Biochemist: The target is a YwqK family antitoxin from an Opitutae toxin-antitoxin system: MLGFVSLLALMGCGSDEPEEAKPVSTDPALNPVVTSEPIPVAPDLTYIPGSDRDASEIMRDFGQPLSTLPVMDSNQSVLGPDGKVYSPGDEGALFTGKLRELYPDGRPAFESSYLEGVPHGNQLRWHESGHLALESLFEDGRLVGMKTRWWPDGRKREEEYWSDGRFRGRRLWDSDGRLTREELVNF

The starting nanobody, numbered sequentially, is: QVQLQESGGGLVQPGGSLRLSCAASGSSISTYSMGWYRQDPGKGRELVALITSGGSTLYAGSVKGRFTISRDNAKNTVYLEMSSLKPEDTAVYYCNAQRFSGLLGWIQFWGQGTQVTVSS

Co-folded model of the target and the binder:
């Protein structure tokens, strides 16, 4: 009963994995894929999310340019008992806007778009180096599309494929850019 | 890690007042939003009041105007002043510390709870 930590997949709001997946050996022979479904044959190594909307389509739900959305620092945010994010001050005001966190020097560390208190649109995290560390896409609080992690130097580390909050597969690369693991499920 | 200990609960008559305290240890609460939640047996916890690290407050509609949350970061303590208490306020009251971290998501710590009983 392995590897269905897909539970992490369902937690779109405020619930990232507690730590980055540690790189395993870069040699595929040392970290073989589980053989009951060895390498999915089609479509080669390419994965395209199913019928989910892409980021630009999802972002149109805000009804205004993204640059005009309110920005709230994470230290002012409130998680309600319903698991939704609220603006402080007004009773019952669900947050629509961008939640952000900054490094001590003021550079961005995290940004996530929220619609009516749930993640909706892009979620981004940066390494201290300034390179993007994580990009996720949410629709109505559910992880969809591609969740990508990068090494601190900006090389790709992991792609996860999601549809309607359900894990569909992943690819892992080592810090030299070599693909070290691929796990794909039915699309 | 933050450890939270509530005190000040007890039995009080309707219309009475109580002051709950939540003493924190292990780390400063200055970067946390601090809150009070309450729970009836068999139900989930409901928000009563919350005060952000920046000092903004949020109250449940059922307690607005009767309860006041405050924080004293120098004493690492959060308070809930409860007045005009009603039998419906009877519950176990929990102190909560919460903070969003872009790396870890929402981080929460809970106290052990203190019983408040409003009965004649």

Structural biologist: All structures and binding effects here come from computer prediction rather than laboratory testing.

Biochemist: I'm worried Gly54Pro with Phe100His might wreck binding. Should I be?

Structural biologist: No, predicted binding improves greatly, making this the running best. In CDR2, Pro54 rests against the target's helical Asn75 and Gln76, where glycine only grazed Gln76. In CDR3, His100 gives up phenylalanine's contact with target Leu99 but keeps Phe110 and hydrogen-bonds to Glu101. A polar ring plausibly suits this partly charged patch, though either mutation could be responsible.

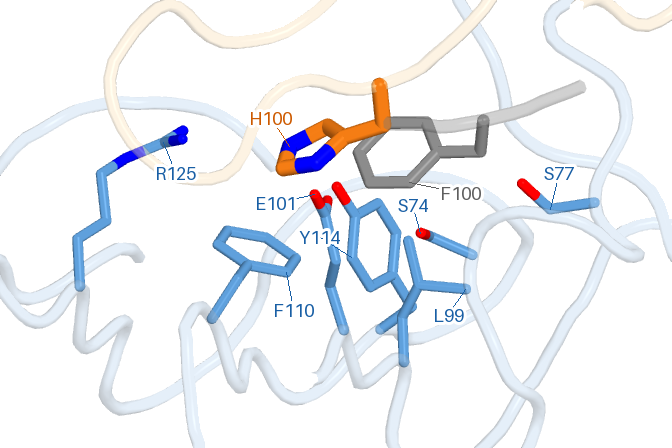
Phe100His near target Leu99, Glu101 and Phe110, with the old side chain gray, the new orange and target residues blue. Throughout, dashed lines are the polar contacts of just the one model drawn; the text follows the consensus of the predictions, so the two can differ.

Biochemist: Is adding Ser27Leu, Tyr32Leu, Ser56Tyr and Ser101Ala likely to gain or lose affinity?

Structural biologist: Likely to lose a great deal, so the running best stands. Ser56 lay against target Pro88, Ser101's backbone bonded to target Arg125, and the CDR1 pair made no lasting contact. The variant has no reliable pose to explain the loss.

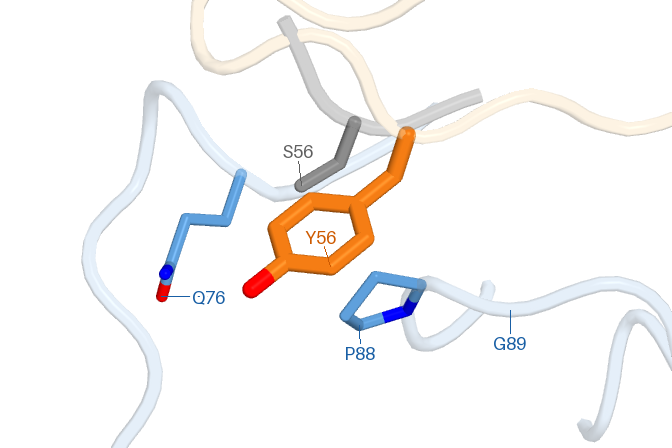
Ser56Tyr beside target Gln76, Pro88 and Gly89.

Biochemist: Would Ser56Thr alone compromise the hold?

Structural biologist: Unlikely; the predicted hold tightens, and this becomes the running best. Threonine keeps serine's contact with target Pro88 and adds a hydrogen bond to Gln76. Its extra methyl may help orient the hydroxyl, although the pose also shifts and trades other contacts.

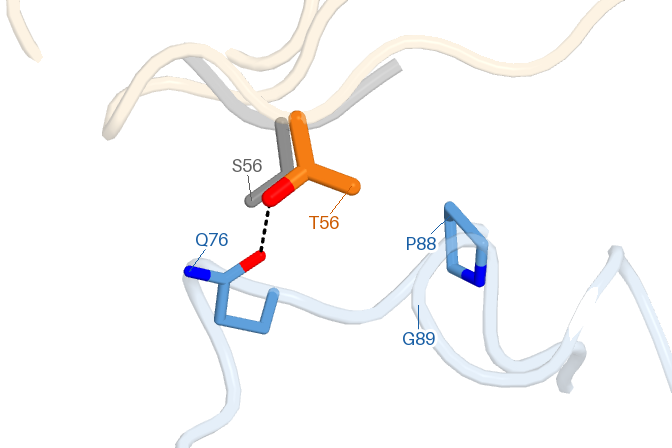
Ser56Thr beside target Gln76, Pro88 and Gly89.

Biochemist: Do Ser53Phe and Arg99Gly render the binder less effective?

Structural biologist: Yes, far less in the prediction, so neither stays. Phe53 presses on target Asn75, which serine only brushed, while binder position 99 has no stable contact either way. The binder shifts, losing the bonds from Thr56 to target Gln76 and His100 to Glu101. Added bulk or a looser CDR3 could be the cause.

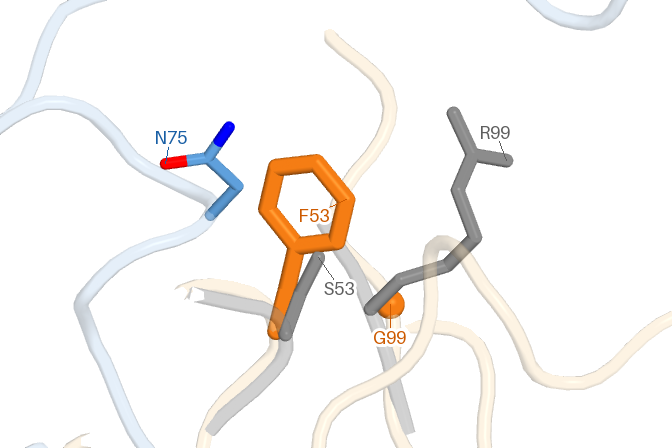
Ser53Phe and Arg99Gly with target Asn75, the old binder overlaid on the new pose.

Biochemist: Does binding rise after Leu50Tyr, Pro54Leu, Arg99Tyr and Leu104His?

Structural biologist: No, it is predicted to fall, and we keep the running best. In CDR2, Tyr50 retains target Val78 but loses Pro88, and Leu54 retains Gln76 but loses Asn75. Both CDR3 positions make little or no contact before or after. Poorer CDR2 packing may outweigh the contacts gained elsewhere.

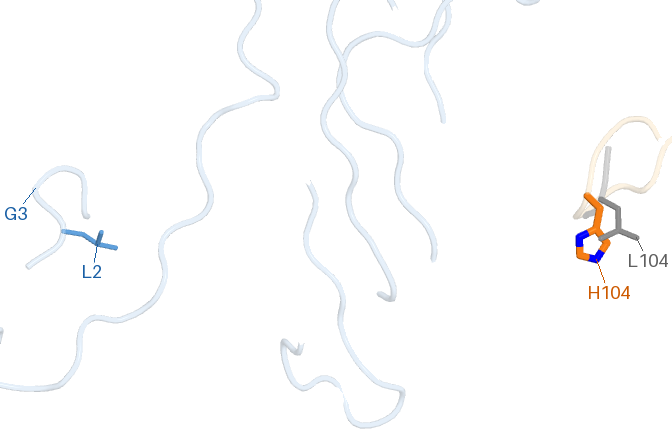
Leu104His with target Leu2 and Gly3.

Biochemist: In what direction, if any, would Pro54Gly, Thr57Arg, Ser101Met and Ile107Thr move binding?

Structural biologist: Sharply downward, by prediction, so they are dropped. Glycine removes the ring that met target Asn75 and Gln76; the other original residues had marginal contact at most. Without a dependable pose, the cause stays open.

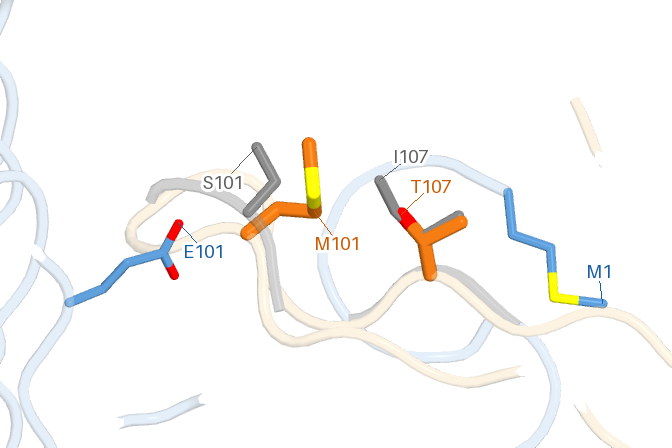
Ser101Met and Ile107Thr with target Met1 and Glu101, the variant overlaid on the earlier pose.

Biochemist: Should I worry about Gln98Thr, Gly102Asn, Leu104Ile and Phe109Ile, all in CDR3?

Structural biologist: No, they should enhance binding, and this is now the running best. The shorter Thr98 loses target Val78 but keeps the bond to Leu79's backbone. Asn102 preserves glycine's backbone bonds to target Glu101 and Arg125 and adds packing on Ala109. Both isoleucines contribute little direct contact. As the pose adjusts, binder Trp106 gains target Leu99 and a bond to Tyr114, while binder Ser33 bonds to Ser77's backbone. The loop may sit better, but credit belongs to the set.

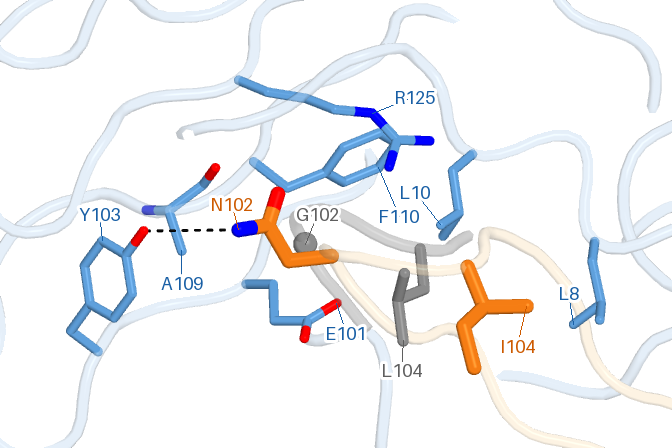
Gly102Asn and Leu104Ile with target Leu8, Glu101, Ala109 and Arg125.

Biochemist: Assess whether Thr52Phe with Pro54Asp gains or loses affinity.

Structural biologist: It likely loses heavily, leaving the running best unchanged. Phe52 reaches more of the target but lacks threonine's hydroxyl for bonding to Gln76. Asp54 loses proline's packing and merely skims Gln76. Binder Thr56 also lets go of Gln76 and Pro88, suggesting that extra bulk cannot replace this polar network.

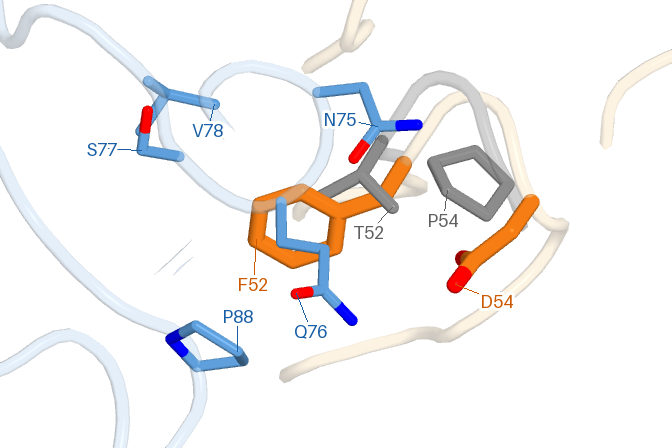
Thr52Phe and Pro54Asp with target Asn75, Gln76, Val78 and Pro88.

Biochemist: Would Pro54Gln and Asn102Asp compromise the hold?

Structural biologist: Yes, the modelled hold weakens, so neither is kept. Gln54 meets the same target residues as proline. Asp102 preserves the backbone bonds and trades target Ala109 for Phe110, but puts a negative charge near Glu101. Repulsion is a plausible cause, as is losing proline's rigidity.

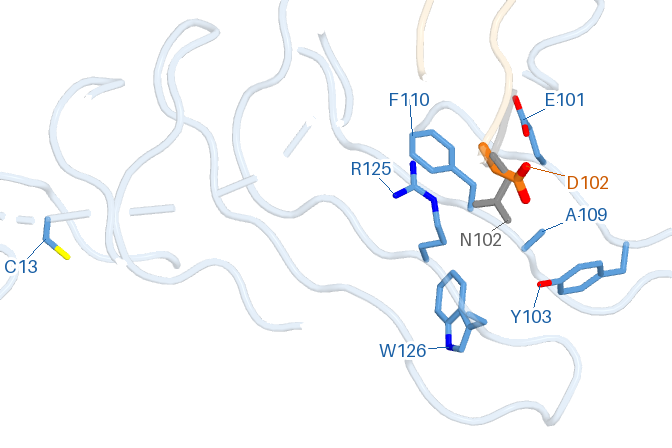
Asn102Asp near target Glu101, Ala109, Phe110 and Arg125.

Biochemist: Do Ser33Gln, Thr98Leu, Gly105Asp and Trp106Val make the binder less effective?

Structural biologist: Yes, much less in the model, and the running best remains. Trp106 spanned target Ser77, Leu79, Val85 and Leu99 and bonded to Tyr114; in the variant's different pose, valine meets only Gly83. Gln33 bonds to target Leu79 instead of Ser77, Leu98 loses its bond to Leu79, and Asp105 finds no partner. Losing the broad indole probably matters, though it isn't isolated.

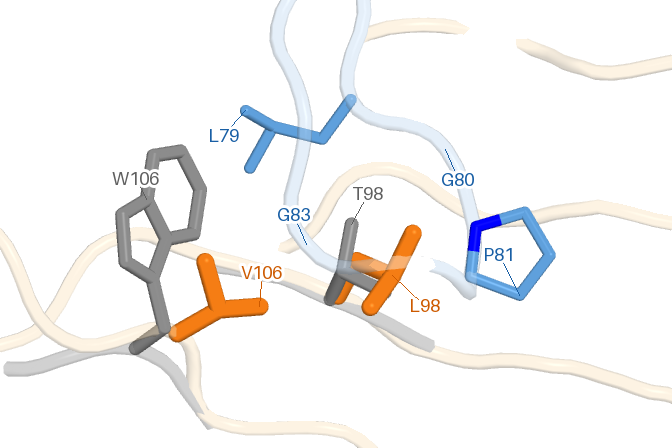
Trp106Val and Thr98Leu with target Leu79, Gly80, Pro81 and Gly83, the old binder overlaid on the new pose.

Biochemist: Determine whether binding rises after Ser33Pro, Thr52Val, Ser101Asn and Leu103Tyr.

Structural biologist: No, computed binding falls steeply, so all are discarded. Pro33 loses serine's bond to target Ser77. Val52 packs like threonine but cannot bond to target Gln76, and binder Pro54 and Thr56 lose their hold on that residue too. The CDR3 pair stays peripheral, so I suspect the missing hydroxyls.

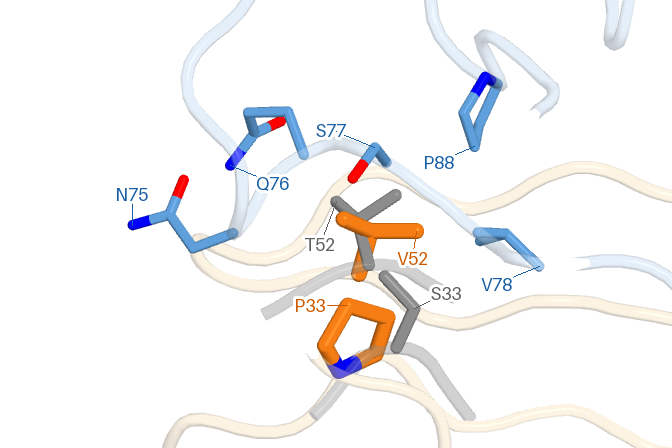
Thr52Val and Ser33Pro with target Asn75, Gln76, Ser77 and Pro88.

Biochemist: Which way, if any, would Ser33Thr, Leu50Val, Thr98Leu and Gly105Leu move binding?

Structural biologist: Far downward in the prediction; we stay with the running best. Thr33 and Val50 preserve their contacts with target Ser77 and Val78, and Leu105 has no steady partner. Leu98 packs against target Leu79 but loses the backbone bond, while binder Trp106 loses its bond to Tyr114. That exposed backbone seems to favor a polar neighbor.

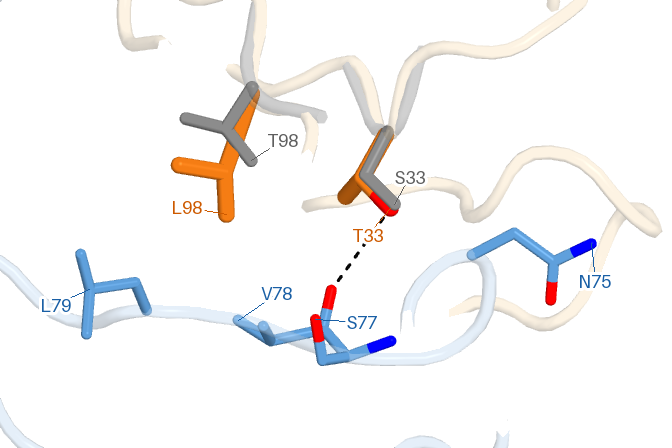
Thr98Leu and Ser33Thr with target Ser77, Val78 and Leu79, the old binder overlaid on the new pose.

Biochemist: Might Leu50Arg with Ser53Ala wreck binding?

Structural biologist: No, predicted binding is about the same, so the running best keeps its place. Arginine's long stem covers target Val78 as leucine did, and it adds a bond to Ser87's backbone, perhaps offsetting packing lost around Pro88. Ala53 keeps serine's bond to target Asn75, which needs only backbone atoms.

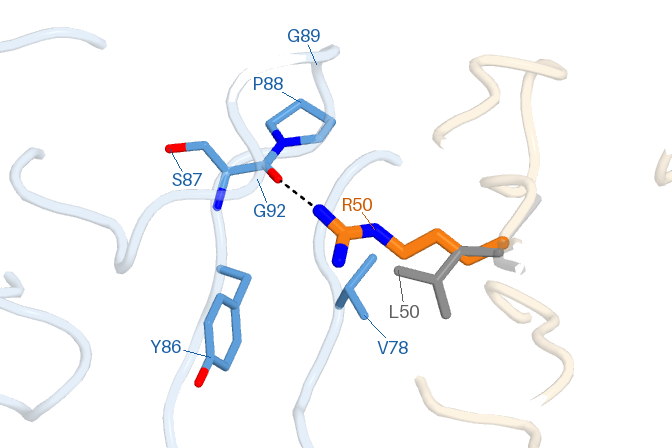
Leu50Arg near target Val78, Ser87 and Pro88.

Biochemist: Is Leu103Glu likely to gain or lose affinity?

Structural biologist: Likely neither, and it isn't carried forward. Leucine only grazed target Met11 and Arg125. Glutamate still just brushes Arg125, apparently forming no useful salt bridge.

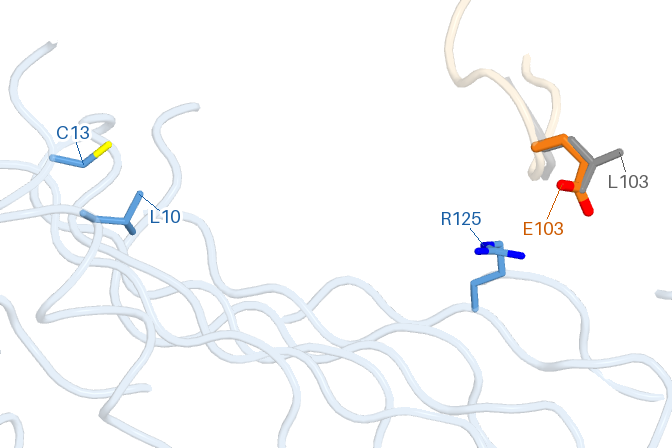
Leu103Glu with target Leu10, Cys13 and Arg125.

Biochemist: Would Ser33Met, Ser53Leu, Pro54Asn and Thr56Leu compromise the hold?

Structural biologist: Yes, severely, according to the prediction, so none is adopted. They remove the hydroxyls at positions that bonded to target Ser77 and Gln76, along with proline's packing. That may explain it, but no trustworthy pose emerges.

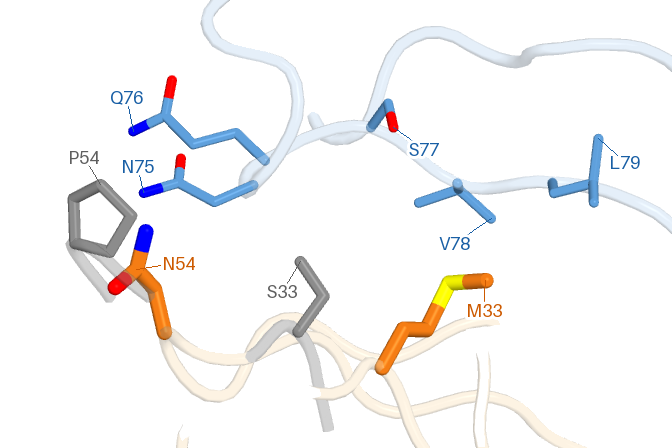
Ser33Met and Pro54Asn with target Asn75, Gln76 and Ser77.

Biochemist: Which design comes out best overall?

Structural biologist: The one from round seven, carrying Gly54Pro, Ser56Thr, Gln98Thr, Phe100His, Gly102Asn, Leu104Ile and Phe109Ile. It has a confidently modelled interface and far better predicted binding than the start: QVQLQESGGGLVQPGGSLRLSCAASGSSISTYSMGWYRQDPGKGRELVALITSPGTTLYAGSVKGRFTISRDNAKNTVYLEMSSLKPEDTAVYYCNATRHSNLIGWIQIWGQGTQVTVSS

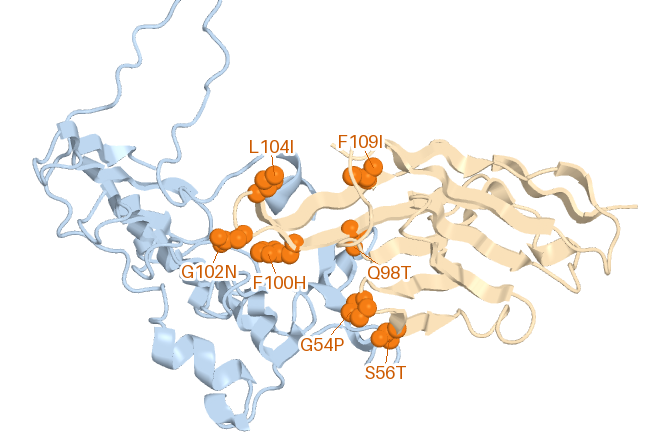
The final complex, with the target pale blue, the binder pale orange and side chains differing from the start as orange spheres.

Biochemist: What does this target want from a binder?

Structural biologist: The predictions favor compact residues around target Asn75 to Ser77: hydroxyls at binder positions 33, 52 and 56, a small residue at 53 and proline at 54. Along the target's Val78 to Gly80 strand, they favor leucine or arginine at binder position 50, polar Thr98 and Gln108 for backbone bonds, and the broad ring of Trp106. Near target Glu101, they favor binder His100 and neutral Asn102.

They argue against replacing those hydrogen-bonding side chains with purely hydrophobic ones, shrinking Trp106, or placing an acid beside target Glu101. Only Ser56Thr improves the prediction as a lone mutation; the other preferences are inferred from combinations.